# Reshaping a nanobody against a YCII-related domain-containing protein

Target sequence: MKYVIFYESAENVAAKAPAFFAEHVEHYEGYAADGRLVMIGTFADAQADGAMAIFTSREAAEEFVNNDPFVLNGVVSAWTIKEWNEALTGDGD

Starting nanobody sequence: QLQLVESGGGLVQAGGSMRLSCAASRNTINYLMGWHRQAPGKQRELVAKILLGYIDYADSVKGRFTISRDNTKNTVYLQMNSLKVEDTAVYYCAAYDYREKEYYWGQGTQVTVSS

The predicted pose of the binder on its target:
């Protein structure tokens, strides 16, 4: 089971995101270092399609969004967390 | 040190197209990559920038220029269409490192648009 955050971009996201990117990177690097964050990135058109991140627990995902500089500073206008049932696991069968 | 090398400049007629390339010495996915230009006697100005899926353009080039990247080649592109004489400038590739708060610059490539 994974927990997927979907971010919706605020208006003019490319004008807003650079100012907070360093703080955003520091924020997610901590979660990546201890394995709570599996993947993070934007869709190719971040204004239209936003971004997503994949976590190993709901608690980690919720803590992440509540403290993310992009959420706190209005780079992201909305977010949701969805539970992801993995069909393809590298070793789990 | 990150190194940036531009290529693809030259002479083109107004209304024509040209693609610039910026080869980076390492992965730049987490850098704000951009194209800037400097016409004779003018200040250097931002043309286009890309950070992940965050893409923006100067108003003067919107709809005519497209920034893109190929992360497998560590290369950023500027596709320039419908070129105008006023697009004549030296075009510079830039990378902004948010951690060091430093810009890295290429040496520039000349684009000359003839009427």
């Amino acid at each position: 089971m994974k927990y997927v955050i979907f971010y919706e971009s605020a208006e003019n996201v490319a004008a807003k995101a650079p100012a907070f990117f360093a703080e955003h990177v520091e924020h997610y690097e901590g979660y990546a270092a201890d394995g709570r964050l599996v993947m993070i990135g934007t869709f190719a058109d971040a204004q239209a399609d936003g971004a997503m991140a994949i976590f190993t627990s709901r608690e980690a995902a919720e803590e992440f969004v509540n403290n993310d500089p992009f959420v706190l500073n209005g780079v992201v206008s909305a977010w949701t967390i969805k539970e992801w049932n993995e069909a393809l696991t590298g070793d789990g069968d | 040190q990150l190194q940036l090398v531009e290529s693809g400049g030259g002479l083109v007629q107004a209304g024509g197209s040209m693609r610039l390339s910026c080869a980076a010495s390492r992965n730049t996915i987490n850098y704000l990559m951009g194209w800037h230009r400097q016409a004779p006697g003018k200040q250097r100005e931002l043309v286009a920038k890309i950070l992940l899926g965050y893409i923006d353009y100067a108003d003067s080039v919107k709809g005519r220029f497209t920034i893109s990247r190929d992360n497998t080649k560590n290369t950023v592109y500027l596709q320039m269409n419908s070129l105008k004489v006023e697009d004549t400038a030296v075009y510079y590739c830039a990378a902004y490192d948010y951690r060091e708060k430093e810009y890295y610059w290429g040496q520039g490539t000349q684009v000359t648009v003839s009427s």

The site on the target, a YCII-related domain-containing protein, was largely helical and nonpolar, bordered by a strand and a loop. Residues are numbered sequentially along each chain, not by an antibody scheme.

In the binder's CDR2 loop, Leu51 and Leu52 lay against target Phe21, Gly53 made backbone hydrogen bonds, and Tyr54 and Asp56 met the surface around target Ala14. In CDR3, binder Tyr98 also touched Phe21, and binder Arg99 formed a salt bridge with target Glu29.

All structures and binding effects were computed, not measured. Each trial made substitutions in the template, the best binder so far, and was compared with it.

## Trial 1: N30P

Binder Asn30, in CDR1, only grazed target Phe21 and Tyr28. All told, the N30P variant was predicted to bind more strongly, and it became the template. Pro30 rested against Phe21, its nonpolar ring probably suiting that aromatic surface better than an amide had.

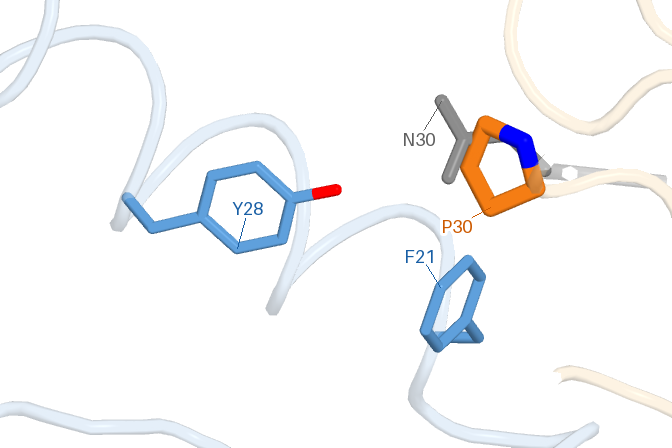
N30P beside target Phe21 and Tyr28, with the old side chain gray, the new one orange and target residues blue. Dashes in these pictures mark polar contacts in a single prediction; some don't hold up in repeat predictions, and the text doesn't count them.

## Trial 2: L52G

Binder Leu52 lay against target Phe21 and Thr42. If L52G was made, the binder was expected to bind far worse. Gly52 merely brushed Thr42, and binder Pro30 also lost Phe21. Removing the side chain probably left a gap in the hydrophobic interface and made the loop more flexible.

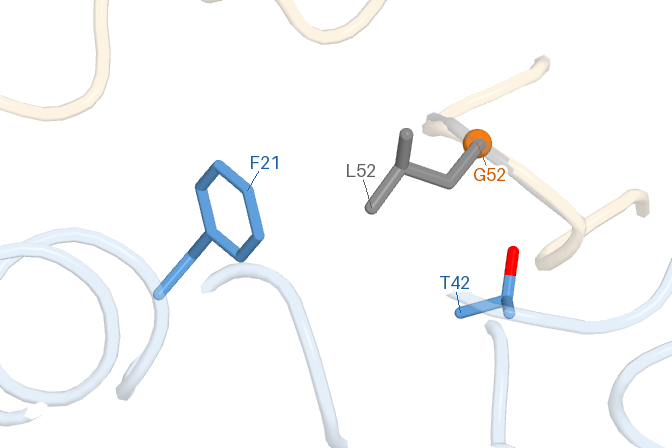
L52G beside target Phe21 and Thr42.

## Trial 3: Y98E

Binder Tyr98 covered target Pro18, Phe21 and Ala22. With Y98E present, the binder's predicted hold loosened greatly. Glu98 kept only Ala22, although binder Leu32 now reached Pro18. A carboxylate was probably a poor replacement for a broad ring on this nonpolar helical face.

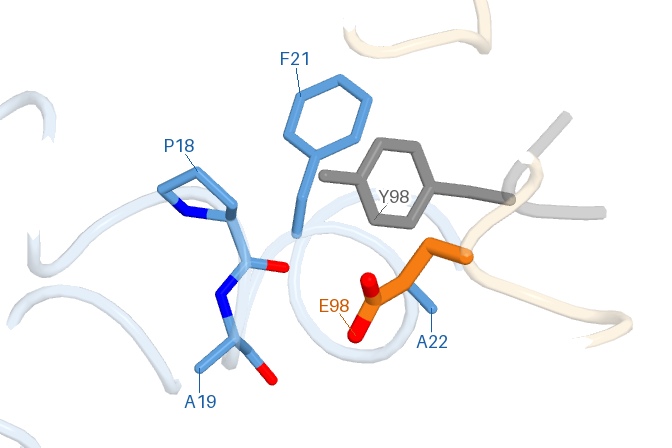
Y98E beside target Pro18, Ala19, Phe21 and Ala22.

## Trial 4: D56F

Binder Asp56 rested on target Ala14. Overall, the D56F variant was predicted to bind more weakly. Phe56 made no lasting target contact, suggesting that the rigid ring did not fit where aspartate had sat.

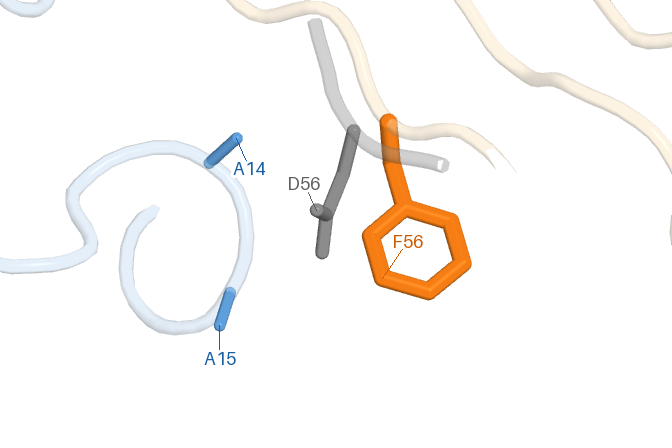
D56F near target Ala14 and Ala15.

## Trial 5: L52F, I55R and Y98L

Binder Leu52 touched target Phe21 and Thr42, binder Ile55 grazed target Ala14 and Ala44, and binder Tyr98 covered target Pro18, Phe21 and Ala22. If these substitutions were made, predicted binding was far worse.

Phe52 kept leucine's partners, Arg55 hydrogen-bonded to the Ala44 backbone, and Leu98 gave up Ala22 to binder Arg99. Binder Pro30 and Asp56 lost their contacts. The altered shapes may have cost more in packing than the hydrogen bond returned, but no single substitution could be blamed.

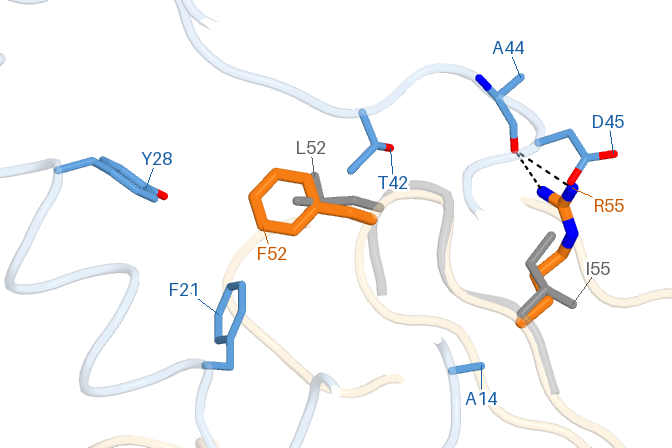
L52F and I55R among target Ala14, Phe21, Tyr28, Thr42, Ala44 and Asp45.

## Trial 6: L51V

In the template, binder Leu51 touched target Pro18 and Phe21. Once L51V was present, the modelled hold loosened sharply. No reliable binding arrangement emerged, so new contacts could not be assigned. Valine, shorter and branched nearer the backbone, may have lacked the necessary reach.

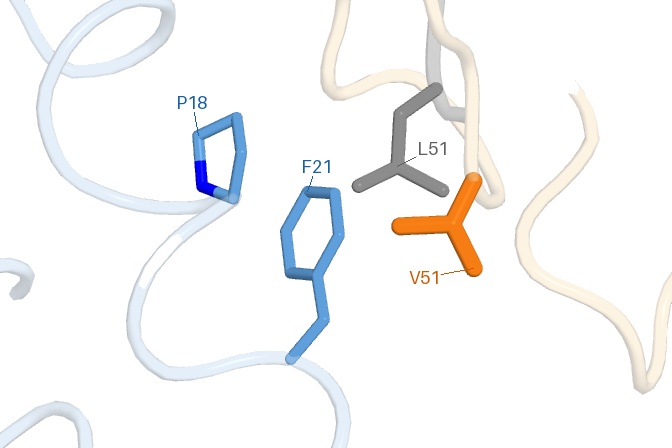
L51V with target Pro18 and Phe21.

## Trial 7: P30M, K49D and L51M

Binder Pro30 and Leu51 both touched target Phe21, with Leu51 also on target Pro18, while binder Lys49 skimmed target Ala14 and Pro18. All told, this variant was predicted to bind more weakly. Met30 lay on target Val25 instead, Asp49 had no stable partner, and Met51 kept only Phe21. Thinner packing around Pro18 and Phe21 was a plausible joint cause.

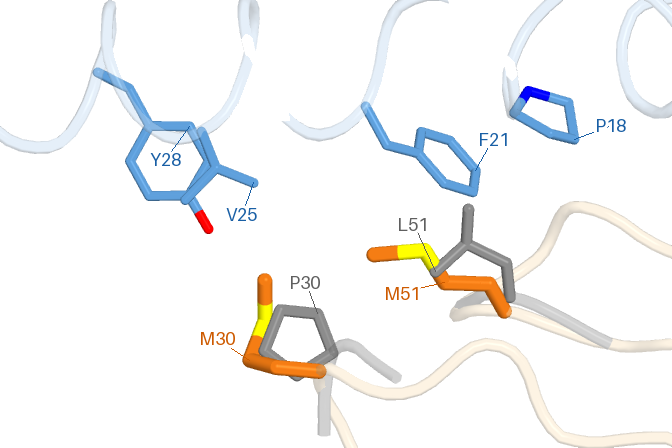
L51M and P30M among target Pro18, Phe21, Val25 and Tyr28.

## Trial 8: Y31F, Y98F and Y103T

Of these binder tyrosines, only Tyr98 consistently met the target, at Pro18, Phe21 and Ala22. If all three substitutions were made, the binder was expected to bind better, and this variant became the template.

Phe98 kept the same partners, while Phe31 and Thr103 stayed off the target, so the contacts did not explain the gain. Losing a hydroxyl beside a nonpolar surface may have helped, but Y98F was not tested alone.

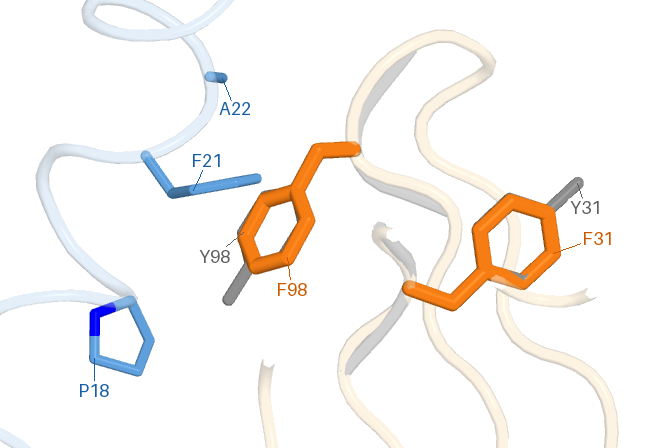
Y98F and Y31F with target Pro18, Phe21 and Ala22.

## Trial 9: D56L

Binder Asp56 still rested on target Ala14. With D56L present, the predicted hold stayed about the same, and the template kept aspartate. Leu56 preserved the contact that phenylalanine had lost, suggesting that fit mattered more than charge here.

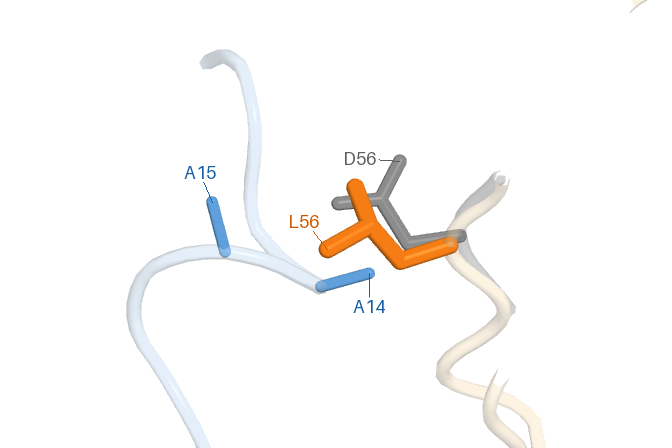
D56L near target Ala14 and Ala15.

## Trial 10: P30L

Binder Pro30 lay against target Phe21. On balance, the P30L variant was predicted to bind more strongly, and it became the template. Leu30 kept Phe21, while binder Leu51 lost target Pro18. The contacts alone did not account for the improvement, though a longer, more adaptable aliphatic side chain may have fitted the ring better.

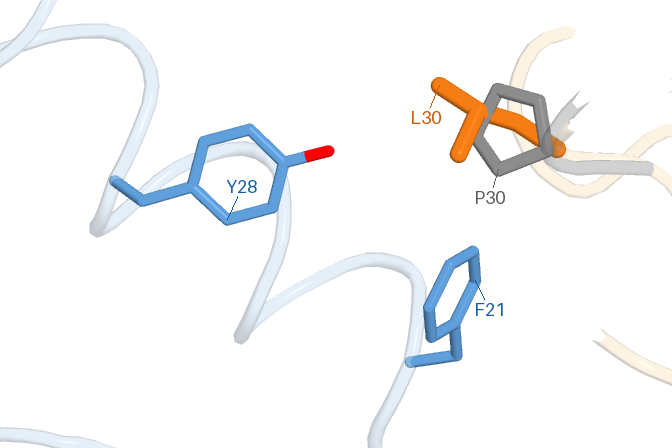
P30L beside target Phe21 and Tyr28.

## Trial 11: L30N, D56F and F98P

Binder Leu30 touched target Phe21, binder Asp56 met target Ala14, and binder Phe98 spanned target Pro18, Phe21 and Ala22. If these substitutions were made, computed binding was far worse. Asn30 still met Phe21, but Phe56 only grazed Ala14 and Pro98 lost Pro18. D56F had been unfavorable alone, and a polar amide at 30 and a backbone-constraining proline at 98 may have added to the cost.

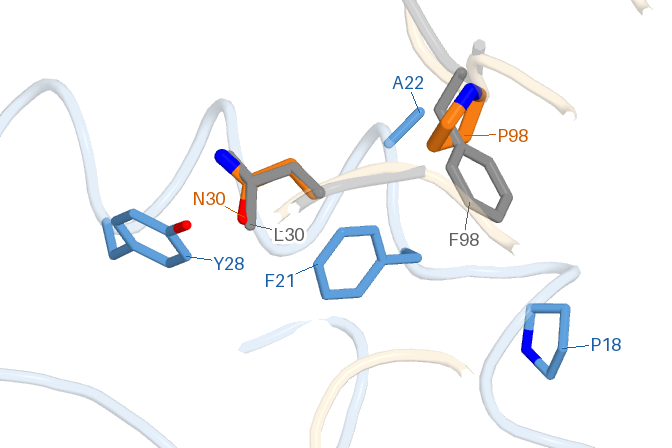
F98P and L30N among target Pro18, Phe21, Ala22 and Tyr28.

## Trial 12: F31N

Binder Phe31, in CDR1, had no lasting target contact. With F31N present, the modelled hold was essentially unchanged, and the template kept phenylalanine. Asn31 also stayed clear of the target, which probably explained why such different chemistry was tolerated.

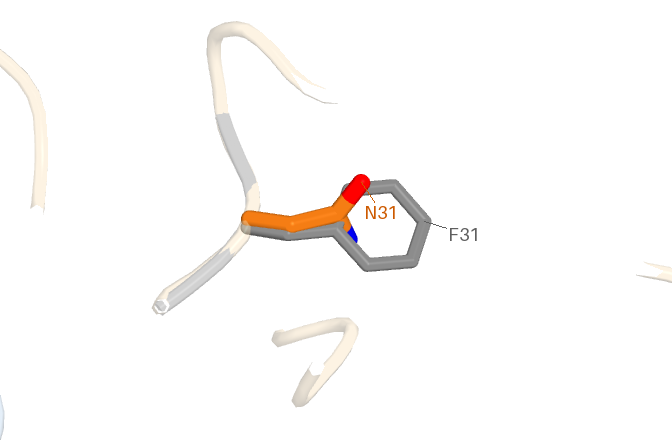
F31N, with no target residue close enough to be drawn.

## Trial 13: Y54V

Binder Tyr54 nestled among target Val13, Ala14, Ala17, Thr42, Ala46 and Phe70. All told, the Y54V variant was predicted to bind far more weakly. Val54 retained only Ala14, and binder Asp56 lost its contact there. Valine was probably too small to fill this mostly nonpolar pocket.

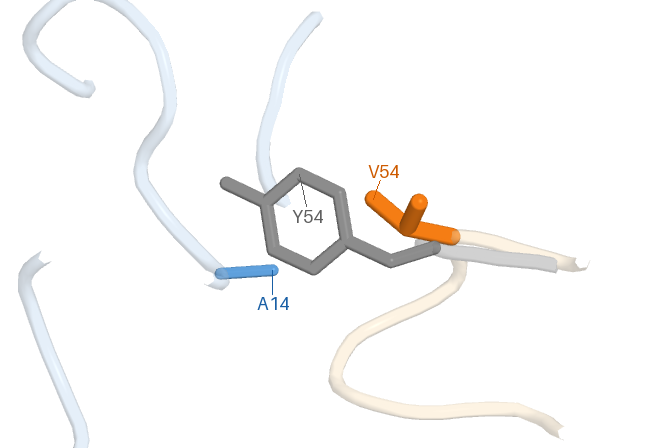
Y54V beside target Ala14, with the old binder laid onto the new pose.

## Trial 14: Y54A

The template's Tyr54 occupied the same pocket, reaching target Val13 and Phe70. If Y54A was made, the binder was expected to bind worse. Ala54 touched only target Ala14, which binder Asp56 again lost, while binder Leu51 regained target Pro18. The missing ring was the likely cause, but alanine cost less than valine, so size alone did not explain both results.

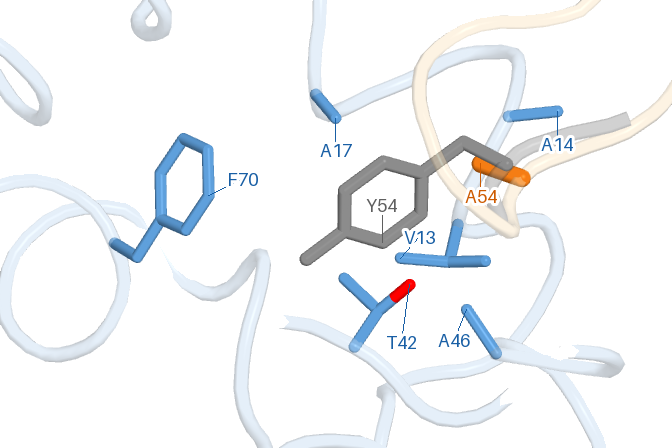
Y54A among target Val13, Ala14, Ala17, Thr42, Ala46 and Phe70.

## Trial 15: L51F, I55R and F98Y

Binder Leu51 and Phe98 shared target Phe21, with Phe98 also on target Pro18 and Ala22, and binder Ile55 brushed target Ala14 and Ala44. With these substitutions present, the predicted hold loosened greatly. The modelled complex was too uncertain to assign contacts. A bulky ring at 51 may have crowded Phe21, but the substitutions' effects could not be separated.

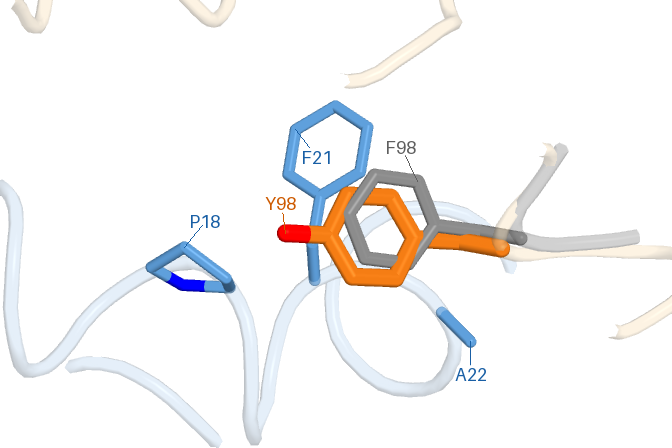
F98Y with target Pro18, Phe21 and Ala22, the variant laid onto the template's pose.

## Trial 16: I29F, L30N and F98Y

Binder Ile29 had no stable target partner, whereas binder Leu30 met target Phe21 and binder Phe98 covered target Pro18, Phe21 and Ala22. Overall, this variant was predicted to bind far more weakly. Phe29 stayed off the target, Asn30 only skimmed Phe21, and Tyr98 lost Pro18. Restoring the more polar starting residues probably loosened the packing, although Phe29 might also have disturbed CDR1.

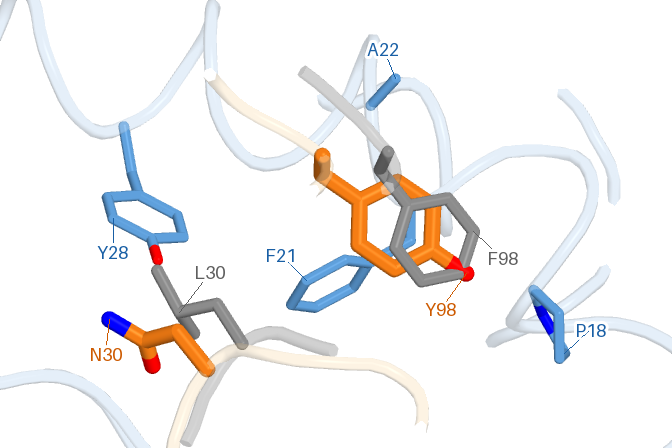
F98Y and L30N among target Pro18, Phe21, Ala22 and Tyr28.

## Trial 17: L30F, G53R and R99K

Binder Leu30 touched target Phe21, the backbone of binder Gly53 hydrogen-bonded to target Thr42 and Ala46, and binder Arg99 paired with target Glu29. If these substitutions were made, predicted binding was far worse. No dependable arrangement was found. Arginine at 53 may have blocked the close backbone approach that glycine allowed, though the other substitutions could have contributed.

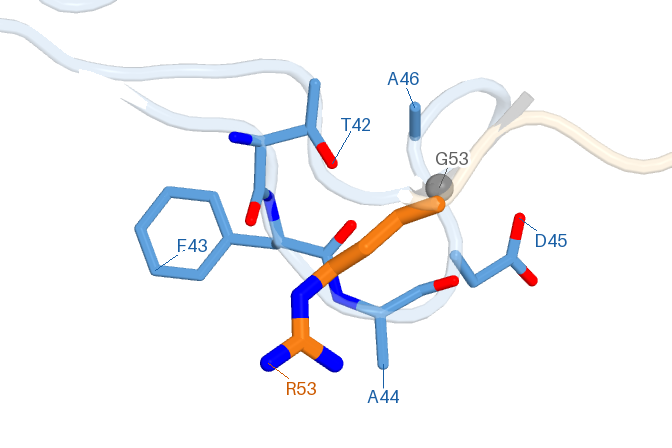
G53R with target Thr42, Phe43, Ala44, Asp45 and Ala46, the variant laid onto the template's pose.

## Trial 18: K49I, G53H and R99N

Binder Lys49 grazed target Ala14, Ala15 and Pro18, while binder Gly53 and Arg99 supplied the backbone hydrogen bonds and salt bridge. Once these substitutions were present, the computed hold loosened severely. The binder again could not be placed with confidence. Crowding at 53 and loss of the charge facing target Glu29 were both plausible causes, neither tested alone.

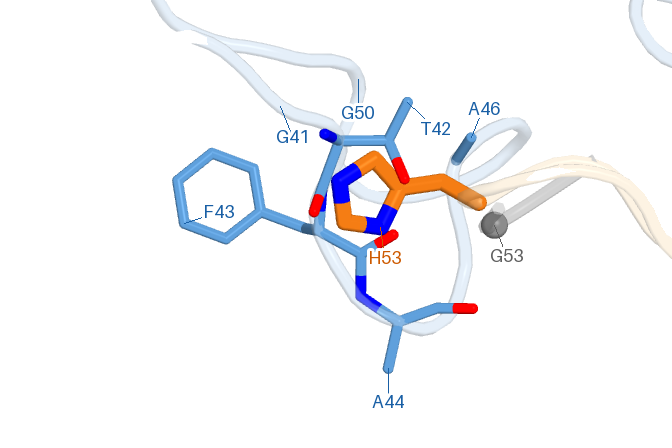
G53H with target Gly41, Thr42, Phe43, Ala44, Ala46 and Gly50, the variant laid onto the template's pose.

## Trial 19: K49D

Binder Lys49 made only glancing contact with target Ala14, Ala15 and Pro18. All told, the K49D variant was predicted to bind about as well, and the template was retained. Asp49 had no lasting partner, suggesting a peripheral position. The loss in trial 7 therefore more likely involved one or both methionines, although that template differed.

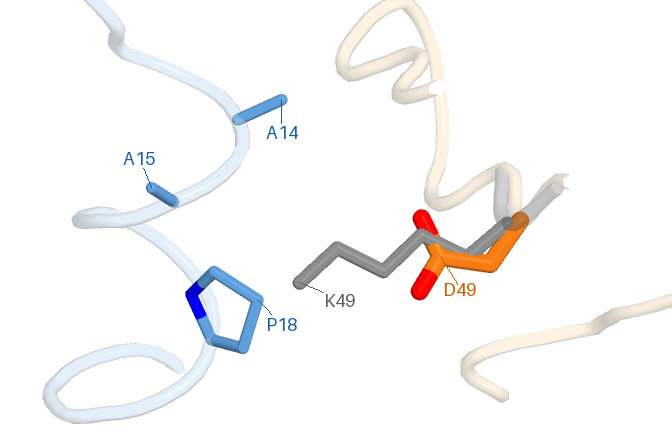
K49D near target Ala14, Ala15 and Pro18.

## The final design and what the target favors

Final nanobody sequence: QLQLVESGGGLVQAGGSMRLSCAASRNTILFLMGWHRQAPGKQRELVAKILLGYIDYADSVKGRFTISRDNTKNTVYLQMNSLKVEDTAVYYCAAYDFREKETYWGQGTQVTVSS

The best design came from trial 10 and carried N30L, Y31F, Y98F and Y103T relative to the start. It was predicted to bind far better than the starting nanobody, through a confidently modelled interface in which binder Leu32 also touched target Pro18.

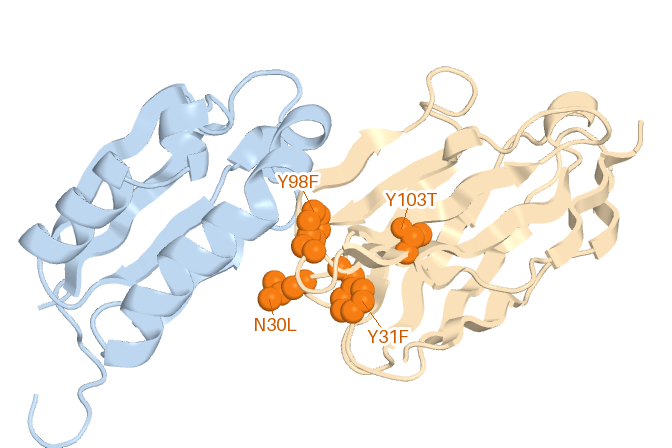
The final complex, with the target pale blue, the binder pale orange and side chains that differ from the start as orange spheres.

The predictions favored nonpolar packing around target Phe21, supplied by leucines at binder positions 30, 51 and 52 and an aromatic ring at 98, phenylalanine in the best design. They also favored binder Tyr54 in the pocket reaching target Phe70. Binder Gly53 and Arg99 provided the polar anchors and appeared worth keeping, although neither was changed alone. Binder positions 31 and 49 tolerated very different chemistry, and 56 accepted aspartate or leucine. The changes to avoid were shorter side chains at 51, 52 or 54, a negative charge at 98, phenylalanine at 56 and, less certainly, bulk at 53.